Student: The target is a DUF1641 domain-containing protein from Enterobacterales, possibly just one domain of it: MPAADIDVMWTKLLKEDAGSRKMILEEIHELIRDGEIETAKGMLRTLIKVTCGFPAISNEVGRNSKSIMRMLSPDTDPGVKAFMAVVKAAERQSLKML

The starting design is an antibody Fv: VH: DVKLVESGGGLVKPGGSLKLSCAASGFTFSDYHMSWVRQTPEKRLEWVAIIGTSGSFTYYSDSVKGRFTISRDNAKNTLYLQMSSLKSEDTAMYYCTRGHDKRPFQIIFAYWGQGTSVTVSS VL: DIQMTQSPASLSASVGETVTITCRASGNIWNQLAWYQQKQGKSPQLLVYNAKNLEDGVPSRFSGSGSGTQYSLKINSLQPEDFGSYYCQHLYQTPPTFGGGTKLEIK

This is the structural model for those sequences.
């Protein structure tokens, strides 16, 4: 996975400051609302890696982890239902870890 | 209104140290990531460091890593930059900056102080 | 690191004209670009974030556009208060880097 170097910095933050996980969830929703989907994908990937991992998302939404990772990659255009199912799963999984 | 006021700049010799302060008001300081950005005499803008809301997370540009320490005191609404092993290329106006209300996880410098001047000269 | 190349370095224009300032990134930044205005003797101020979103209080004569590696800031019907320097900044990677600036002088 190409390092979007911003992912590296935010990965460090989210590992060190668990309280910021709620903040990034709120930002993901605002980015989606504003149509800034590529930025939302990047933040979502980072959140999943730091919290539950892709296998947990996979189990909840019924899609294999590789498919979910591809859905969130910069060069894809996933269906809205599938994408939002992953967003909701990431939110539920992140809240369980609080 | 958001207000950021830097202080502590001055003239120092190479190898010296300075500690900058930024007094914040007009917003809940502990809710925001904060950064230092500097502007060189050639007018180039350079990001220096960022600190998370609690102060436990810090991240530095490669040009200052190991020499500068960003910190905050949320009880005093104050951001700090401890500068050590100063070099001539650290000569700049140093700005305290606050993150964006809507995009805390993007490095957007939404509010800036007036700056404090640091000159490193023999 | 992503490098930002800004052009022109300086620009003179008359009140009422439309001007465009350009910023090129060395790699795709996915619209993650901000524009700042710095009036003489003052600190920078945010104008635009994520390429096209105007910050609150910024006049609608300012607009941002672009995609990929090429971005622009357009100022319609230039006003006397618009002179100063303009900087782009990517927010895609660390370190976030700035363009070299464009000095806009009112003729």
């Amino acid at each position: 996975m190409p390092a979007a170097d911003i992912d590296v910095m935010w990965t460090k933050l989210l590992k060190e400051d668990a309280g910021s996980r709620k903040m990034i969830l709120e930002e993901i929703h605002e980015l989606i609302r504003d149509g800034e989907i590529e930025t939302a994908k990047g933040m979502l990937r980072t959140l999943i890696k730091v919290t539950c991992g892709f296998p947990a998302i996979s189990n909840e939404v019924g899609r294999n982890s590789k498919s979910i990772m591809r859905m969130l990659s910069p060069d894809t255009d996933p269906g809205v239902k599938a994408f939002m199912a992953v967003v909701k799963a990431a939110e539920r999984q992140s809240l369980k870890m609080l | 209104d958001v207000k950021l006021v830097e202080s502590g700049g001055g003239l120092v010799k190479p190898g010296g140290s300075l500690k900058l302060s930024c007094a914040a008001s007009g917003f809940t300081f502990s809710d925001y990531h904060m950064s230092w950005v500097r502007q060189t005499p050639e007018k180039r803008l350079e990001w220096v460091a960022i600190i998370g809301t609690s102060g436990s997370f810090t991240y530095y540009s490669d040009s200052v890593k190991g020499r500068f320490t960003i910190s905050r005191d949320n009880a005093k609404n104050t951001l700090y930059l401890q500068m050590s092993s100063l070099k001539s290329e650290d000569t700049a106006m140093y700005y305290c900056t606050r993150g964006h209300d809507k995009r805390p996880f993007q490095i957007i410098f939404a509010y800036w102080g007036q700056g404090t001047s640091v000159t490193v000269s023999s | 690191d992503i490098q930002m190349t800004q052009s022109p370095a300086s620009l003179s224009a008359s009140v009422g004209e439309t001007v465009t300032i350009t910023c090129r990134a060395s790699g795709n930044i996915w619209n993650q670009l901000a524009w700042y205005q710095q009036k003489q003797g003052k600190s920078p101020q945010l104008l635009v974030y994520n390429a096209k979103n105007l910050e609150d209080g910024v006049p609608s004569r300012f607009s941002g556009s672009g995609s990929g590696t090429q971005y622009s800031l357009k100022i319609n019907s230039l006003q006397p208060e618009d002179f100063g320097s303009y900087y782009c900044q990517h927010l895609y990677q660390t370190p976030p880097t700035f363009g070299g600036g464009t000095k806009l002088e009112i003729k």

How does it sit on the target?

Tutor: The structures and outcomes here all come from computation, with nothing measured in the laboratory. Numbering runs sequentially along each chain.

CDR-H3 lies against the target's helices, with VH Phe105 among target Trp10, Leu13, Leu14, Met23, Ile24 and Met43, and VH Arg103 forming salt bridges to target Asp34 and Glu36. CDR-H2 covers target Met9 and Lys12. VL Asn50 and Asn53 hydrogen-bond to target Glu36, and VL Trp30 rests on target Pro74.

Student: How does the VH Phe57Tyr variant compare with the start in predicted affinity?

Tutor: It falls short, so the start remains our working design. Phenylalanine lies against target Met9, Lys12 and Leu13. Tyrosine hydrogen-bonds to the Met9 backbone but leaves the other two, and the bond apparently does not repay the lost packing.

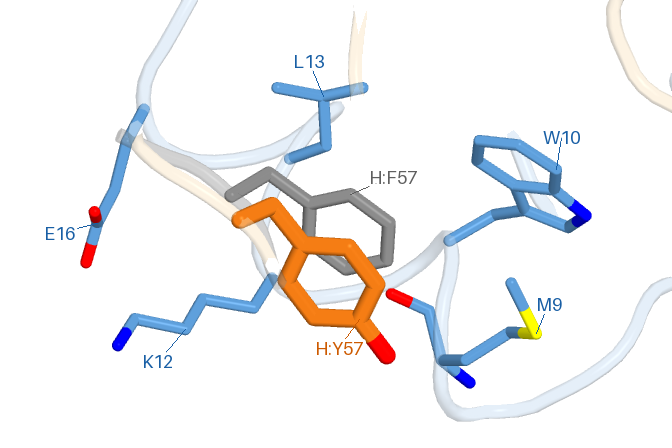
VH Phe57Tyr, old side chain gray and new orange, with target Met9, Lys12 and Leu13 in blue. These views use one predicted model apiece and draw its polar contacts as dashes; only those that persist from model to model count as bonds in the text.

Student: Up, down or flat: predicted binding after VL Pro96Val?

Tutor: Down. Neither residue makes steady contact with the target, so the contacts do not explain it. Proline may help hold CDR-L3 in shape.

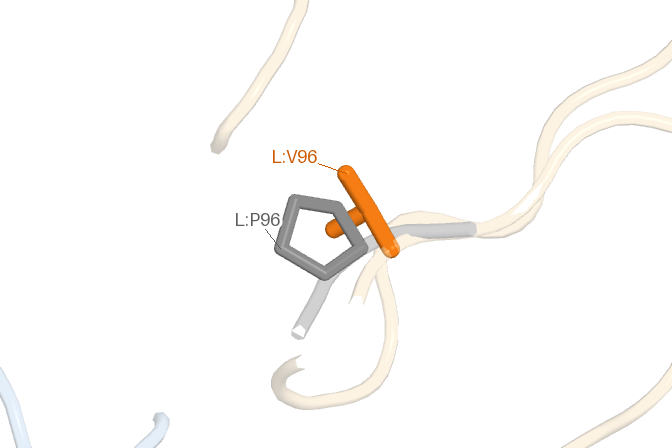
VL Pro96Val, with no target residue near enough to draw.

Student: Is modelled binding lower or higher after VH Tyr59Asp, VH Lys102Ile and VL Asn50Tyr?

Tutor: Far lower, and no reliable pose emerges. Previously VH Tyr59 covered target Met9 and Lys12, VH Lys102 grazed target Glu27, and VL Asn50 bonded to target Glu36. Losing aromatic packing or adding net negative charge against an acidic site could hurt, but the causes cannot be separated.

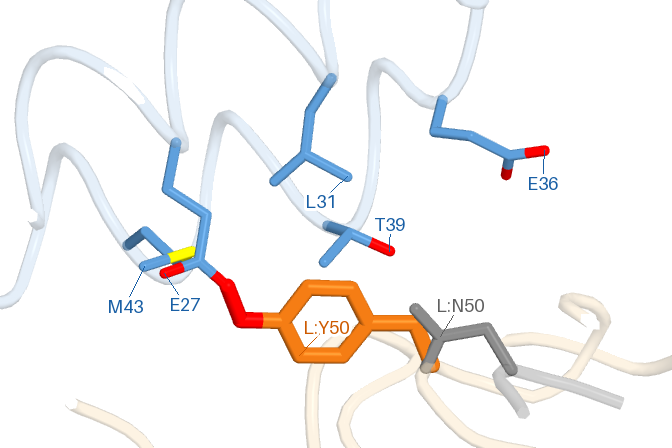
VL Asn50Tyr with target Leu31, Glu36 and Thr39.

Student: Is VH Ile107Pro predicted to be favourable or unfavourable for binding?

Tutor: Strongly unfavourable, and the complex cannot be placed with confidence. Isoleucine sat against target Ile6, Met9 and Trp10. Proline offers that greasy patch less side chain and restricts the backbone, possibly distorting CDR-H3.

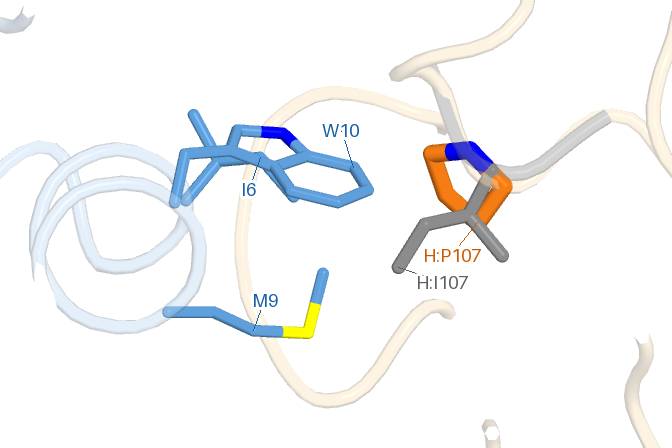
VH Ile107Pro, laid onto the earlier pose, with target Ile6, Met9 and Trp10.

Student: How does VH Ser56Asp compare with the working design?

Tutor: It matches it closely in predicted affinity and is not kept. Both residues only brush target Glu16, which suggests a position too peripheral for the charge to matter.

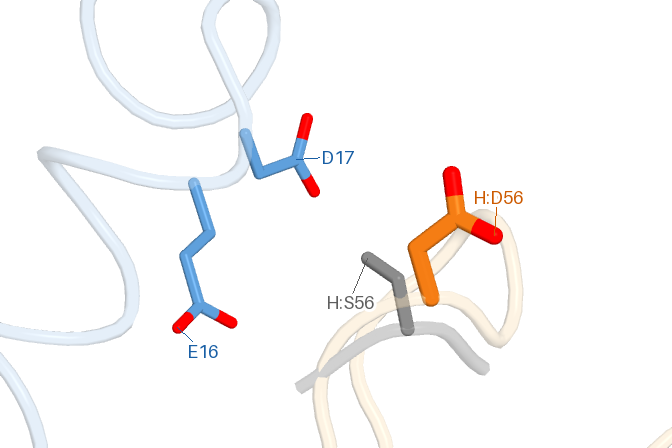
VH Ser56Asp with target Glu16 and Asp17.

Student: Does expected binding go up, go down or stay flat with VH Phe57Leu?

Tutor: Down. Leucine keeps target Leu13 but loses Met9 and Lys12, and VH Phe105 slips from target Leu13 and Met43. Hydrophobicity alone seems insufficient without the breadth of a ring.

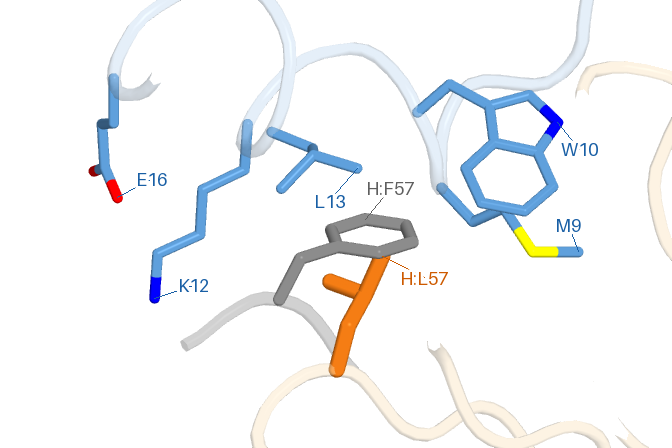
VH Phe57Leu with target Met9, Lys12 and Leu13.

Student: Is predicted binding lower or higher with VH Ser54Thr, VH Arg103Lys and VL Asn53Lys?

Tutor: Lower. VH Lys103 keeps the charge but loses arginine's salt bridges and most of its packing against target Glu27 and Leu31. VL Lys53 trades a hydrogen bond to target Glu36 for a salt bridge to Asp34, while VH Thr54 still just skims target Asp17. Losing arginine's broad, flat tip is a plausible cause, though not isolated.

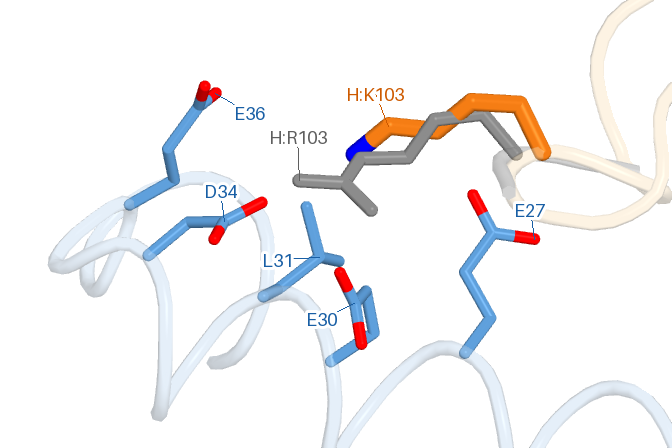
VH Arg103Lys with target Glu27, Leu31, Asp34 and Glu36.

Student: Is VH Gln106Lys favourable or unfavourable?

Tutor: Strongly unfavourable for predicted binding, with no dependable pose. Glutamine lightly touched target Trp10, Glu27, Leu31, Thr39 and Met43. That suggests an enclosed, partly greasy space where a charge is costly to bury, even with an acid nearby.

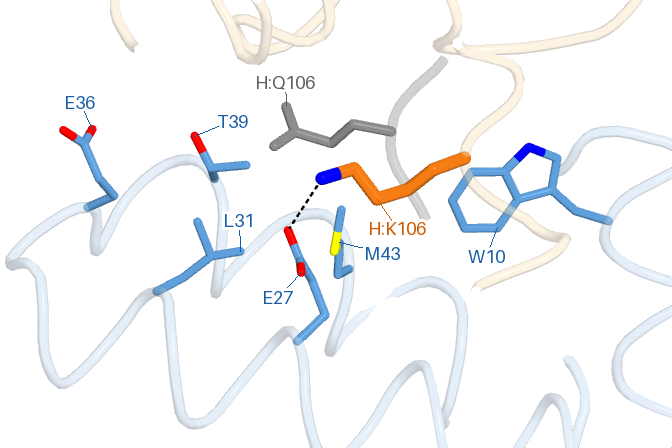
VH Gln106Lys with target Trp10, Glu27, Leu31 and Met43.

Student: How does a variant with VH Ile50Trp, Pro104Leu and Phe105Arg compare in modelled affinity?

Tutor: It falls far short, and the pose shifts. VH Arg105 retains only target Met23 and Glu27, abandoning most of the hydrophobic pocket, which probably suits a charge poorly. VH Leu104 also loses target Met23, and VH Trp50 loses faint contacts with target Met9 and Trp10, so the blame may be shared.

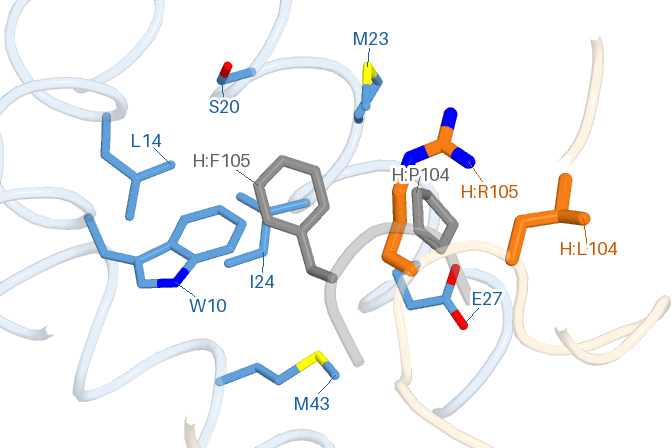
VH Phe105Arg and Pro104Leu with target Trp10, Met23, Ile24 and Glu27.

Student: Up, down or flat after VH Phe105Met, VH Gln106Tyr and VL Tyr92Ile?

Tutor: Predicted binding is far down. VH Met105 still reaches target Trp10, Leu14, Ile24 and Met43, but loses the remaining packing and both backbone hydrogen bonds. VH Tyr106 settles on target Met43, VL Ile92 loses a slight touch on target Ile6, and VH Arg103 swaps its salt bridges for one to target Glu27. A flexible side chain beside a bulkier neighbour may seat the loop differently.

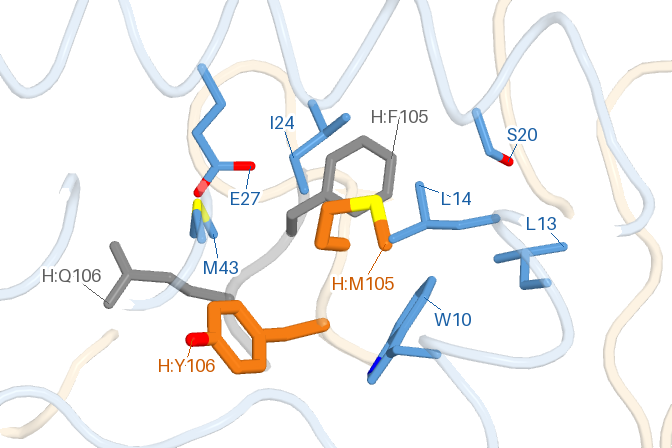
VH Phe105Met and Gln106Tyr with target Trp10, Leu14, Ile24 and Met43.

Student: Is computed binding lower or higher after VL Asn53Thr?

Tutor: Neither; it is essentially the same, and asparagine stays. Target Glu36 loses its hydrogen bonds from VL positions 50 and 53 and its salt bridge from VH Arg103. Those links seem to add little, perhaps because water can replace them.

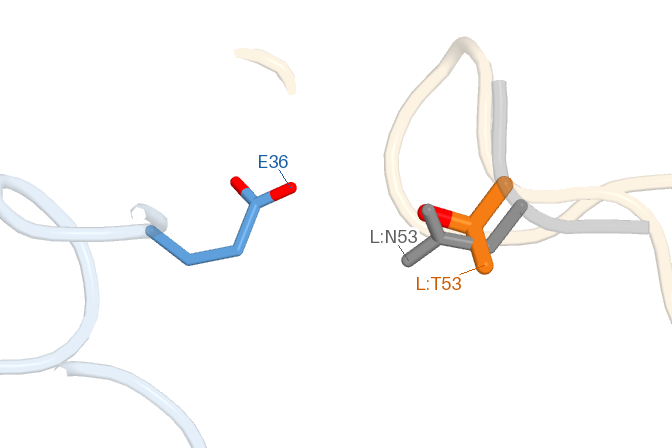
VL Asn53Thr with target Glu36.

Student: Are VH Ser54Ala, Pro104Thr and Ile107Arg together favourable or unfavourable?

Tutor: Unfavourable, by prediction. VH Ala54 and Thr104 gain backbone hydrogen bonds to target Asp17 and Glu27 respectively, but proline's packing goes, and VH Arg107 loses hold of target Ile6, Met9 and Trp10. Again, new polar bonds appear not to offset lost hydrophobic contact.

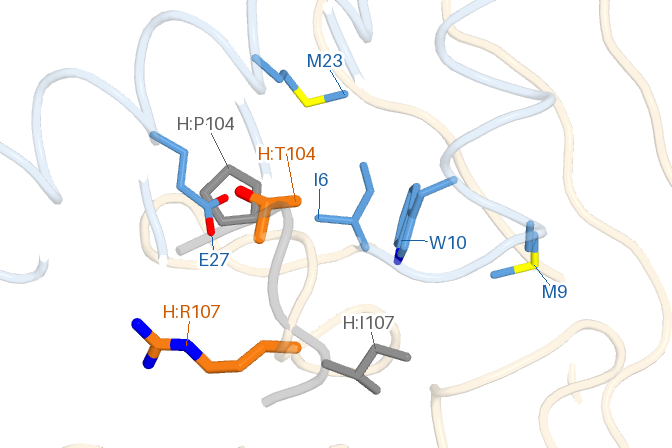
VH Pro104Thr and Ile107Arg with target Met9, Trp10, Met23 and Glu27.

Student: How does the variant with VH His33Leu, Phe57Leu and Arg103Gly compare?

Tutor: Its predicted affinity falls far short, with no trustworthy pose to inspect. It removes the histidine that met target Trp10, the ring over target Met9 and Lys12, and the arginine bridging to target Asp34 and Glu36. VH Phe57Leu already hurt alone, and the other mutations probably deepen the loss.

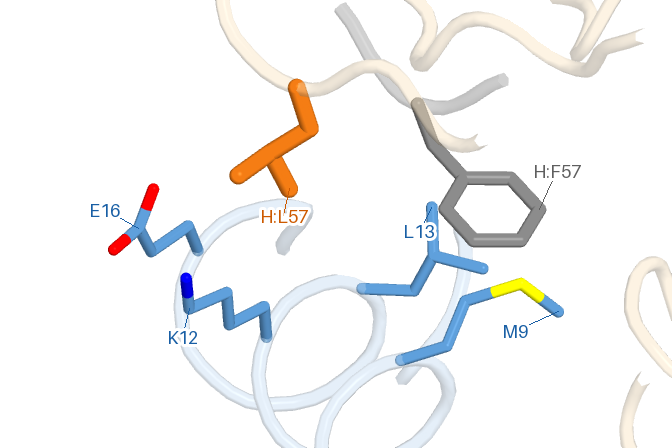
VH Phe57Leu with target Met9, Lys12, Leu13 and Glu16.

Student: Up, down or flat: modelled binding after VL Trp30Phe?

Tutor: Up, and this becomes the working design. Tryptophan lay only on target Pro74, whereas phenylalanine also meets Lys41, Gly42, Arg45 and Ser73. VL Asn28 and Asn31 join in, on target Pro74 and Glu38, although VH His33's contact and VH Phe105's hydrogen bond with target Trp10 are lost. In this setting, the smaller ring may let CDR-L1 settle closer.

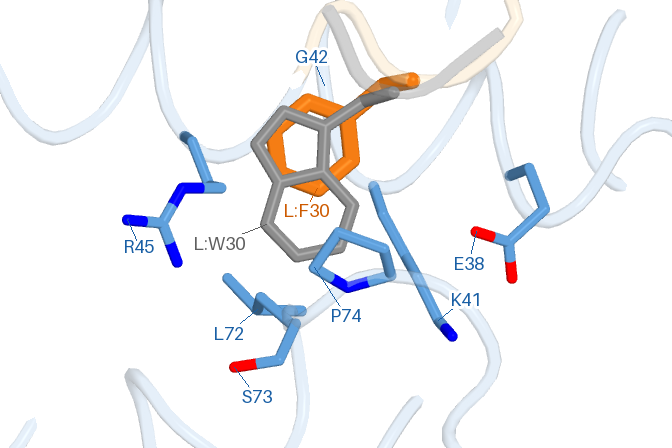
VL Trp30Phe, the old binder laid onto the new pose, with target Lys41, Gly42, Arg45 and Pro74.

Student: Is predicted binding then lower or higher after VL Gln32Glu?

Tutor: Far lower, so glutamine stays. Both residues touch target Thr39, but VL Phe30 loses target Lys41, VL Asn28 loses target Pro74, and VH Gln106 loses target Met43. Since the shape hardly changes, the likely cost is a partly buried negative charge.

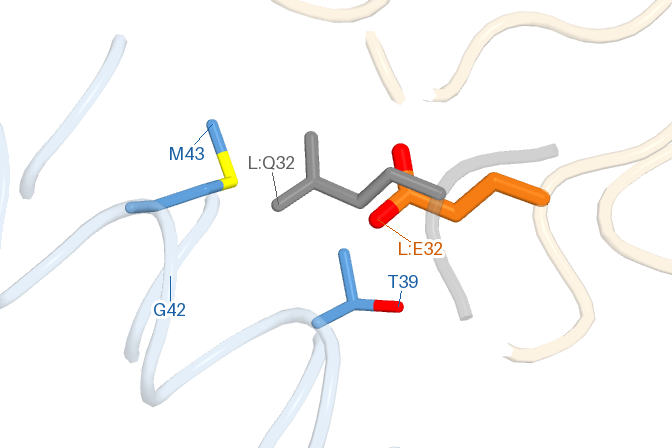
VL Gln32Glu with target Thr39, Gly42 and Met43.

Student: Are VH Gly52Phe, VH Phe57Tyr and VL Leu91Asn together favourable or unfavourable?

Tutor: Favourable for predicted binding, and all three enter the working design. VH Phe52 covers target Met9 and Leu13, where glycine made no steady contact. VH Tyr57 leaves Met9 and spans target Lys12, Leu13, Glu16 and Asp17. VL Asn91 newly grazes target Trp10, and VH Gln106 gains a hydrogen bond to target Glu27.

VH Phe57Tyr hurt on its own, so context matters. Perhaps the new ring takes over Met9 and frees tyrosine to lie farther along the target, but no single mutation can be credited.

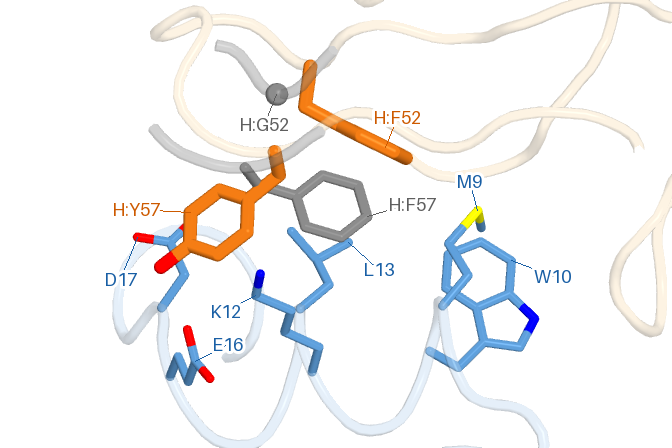
VH Phe57Tyr and Gly52Phe with target Met9, Lys12, Leu13, Glu16 and Asp17.

Student: How does adding VH Arg103His, VH Pro104Leu and VL Thr94Val compare with that design?

Tutor: It falls far short in predicted affinity and is dropped. VH His103 keeps target Glu27 and Leu31, even hydrogen-bonding to the former, but loses the Asp34 salt bridge. VL Val94, lacking threonine's hydroxyl, keeps target Met9 but loses Trp10 and the hydrogen bonds to Asp7. VH Leu104 still meets target Met23, while VH Phe105 no longer does. Either lost polar anchor could matter.

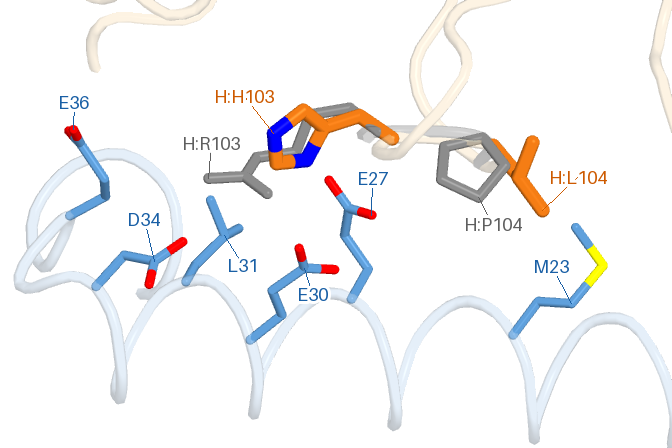
VH Arg103His and Pro104Leu with target Met23, Glu27, Leu31 and Asp34.

Student: Up, down or flat: expected binding after the reversal VL Phe30Trp?

Tutor: Flat, so phenylalanine stays. Tryptophan now shares phenylalanine's contacts with target Lys41, Gly42, Arg45 and Pro74, exchanging Thr39 and Ser73 for Glu38 and a hydrogen bond to the Leu72 backbone. The earlier gain may therefore reflect how the loop sits more than ring size itself.

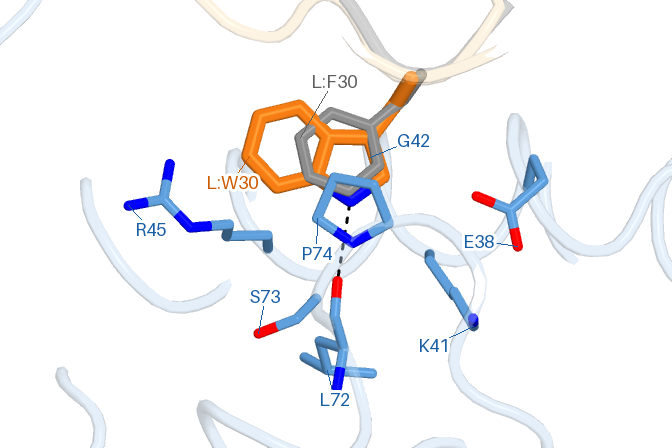
VL Phe30Trp with target Lys41, Arg45, Leu72 and Pro74.

Student: Which design is best overall?

Tutor: The one carrying VH Gly52Phe, VH Phe57Tyr, VL Trp30Phe and VL Leu91Asn. It is predicted to bind far better than the start, with a confidently modelled interface: VH: DVKLVESGGGLVKPGGSLKLSCAASGFTFSDYHMSWVRQTPEKRLEWVAIIFTSGSYTYYSDSVKGRFTISRDNAKNTLYLQMSSLKSEDTAMYYCTRGHDKRPFQIIFAYWGQGTSVTVSS VL: DIQMTQSPASLSASVGETVTITCRASGNIFNQLAWYQQKQGKSPQLLVYNAKNLEDGVPSRFSGSGSGTQYSLKINSLQPEDFGSYYCQHNYQTPPTFGGGTKLEIK

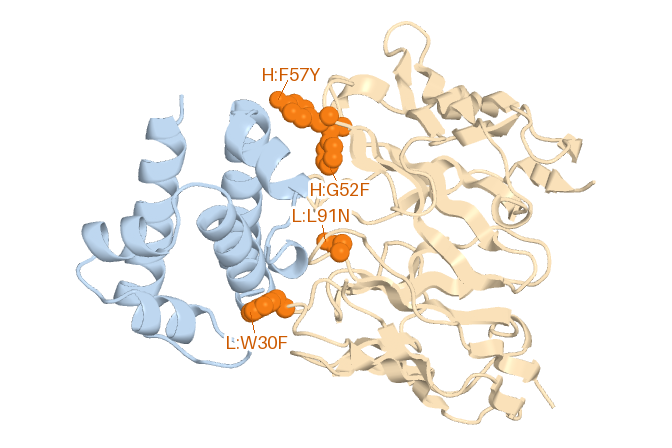
The final complex, target pale blue and binder pale orange, with side chains that differ from the start as orange spheres.

Student: What does this target want from a binder?

Tutor: The predictions favour a hydrophobic centre, with VH Phe105 in the pocket of target Trp10, Leu14, Met23, Ile24 and Met43, and VH Ile107 on target Met9 and Trp10. They favour aromatic rings on both flanks: VH Phe52 and Tyr57 together along target Met9 to Asp17, and phenylalanine or, in the final setting, tryptophan at VL 30 against target Gly42, Arg45 and Pro74.

Among polar residues, they favour neutral glutamines at VH 106 and VL 32. VH Arg103 reaching target Asp34 and VL Thr94 bonding to target Asp7 also look worth keeping, though that evidence comes from combined mutations. VH 56 and VL 53 seem more tolerant.

They argue against putting new charges in or beside the hydrophobic centre, trading packing for isolated hydrogen bonds, introducing proline at VH 107, and replacing VL Pro96 with valine.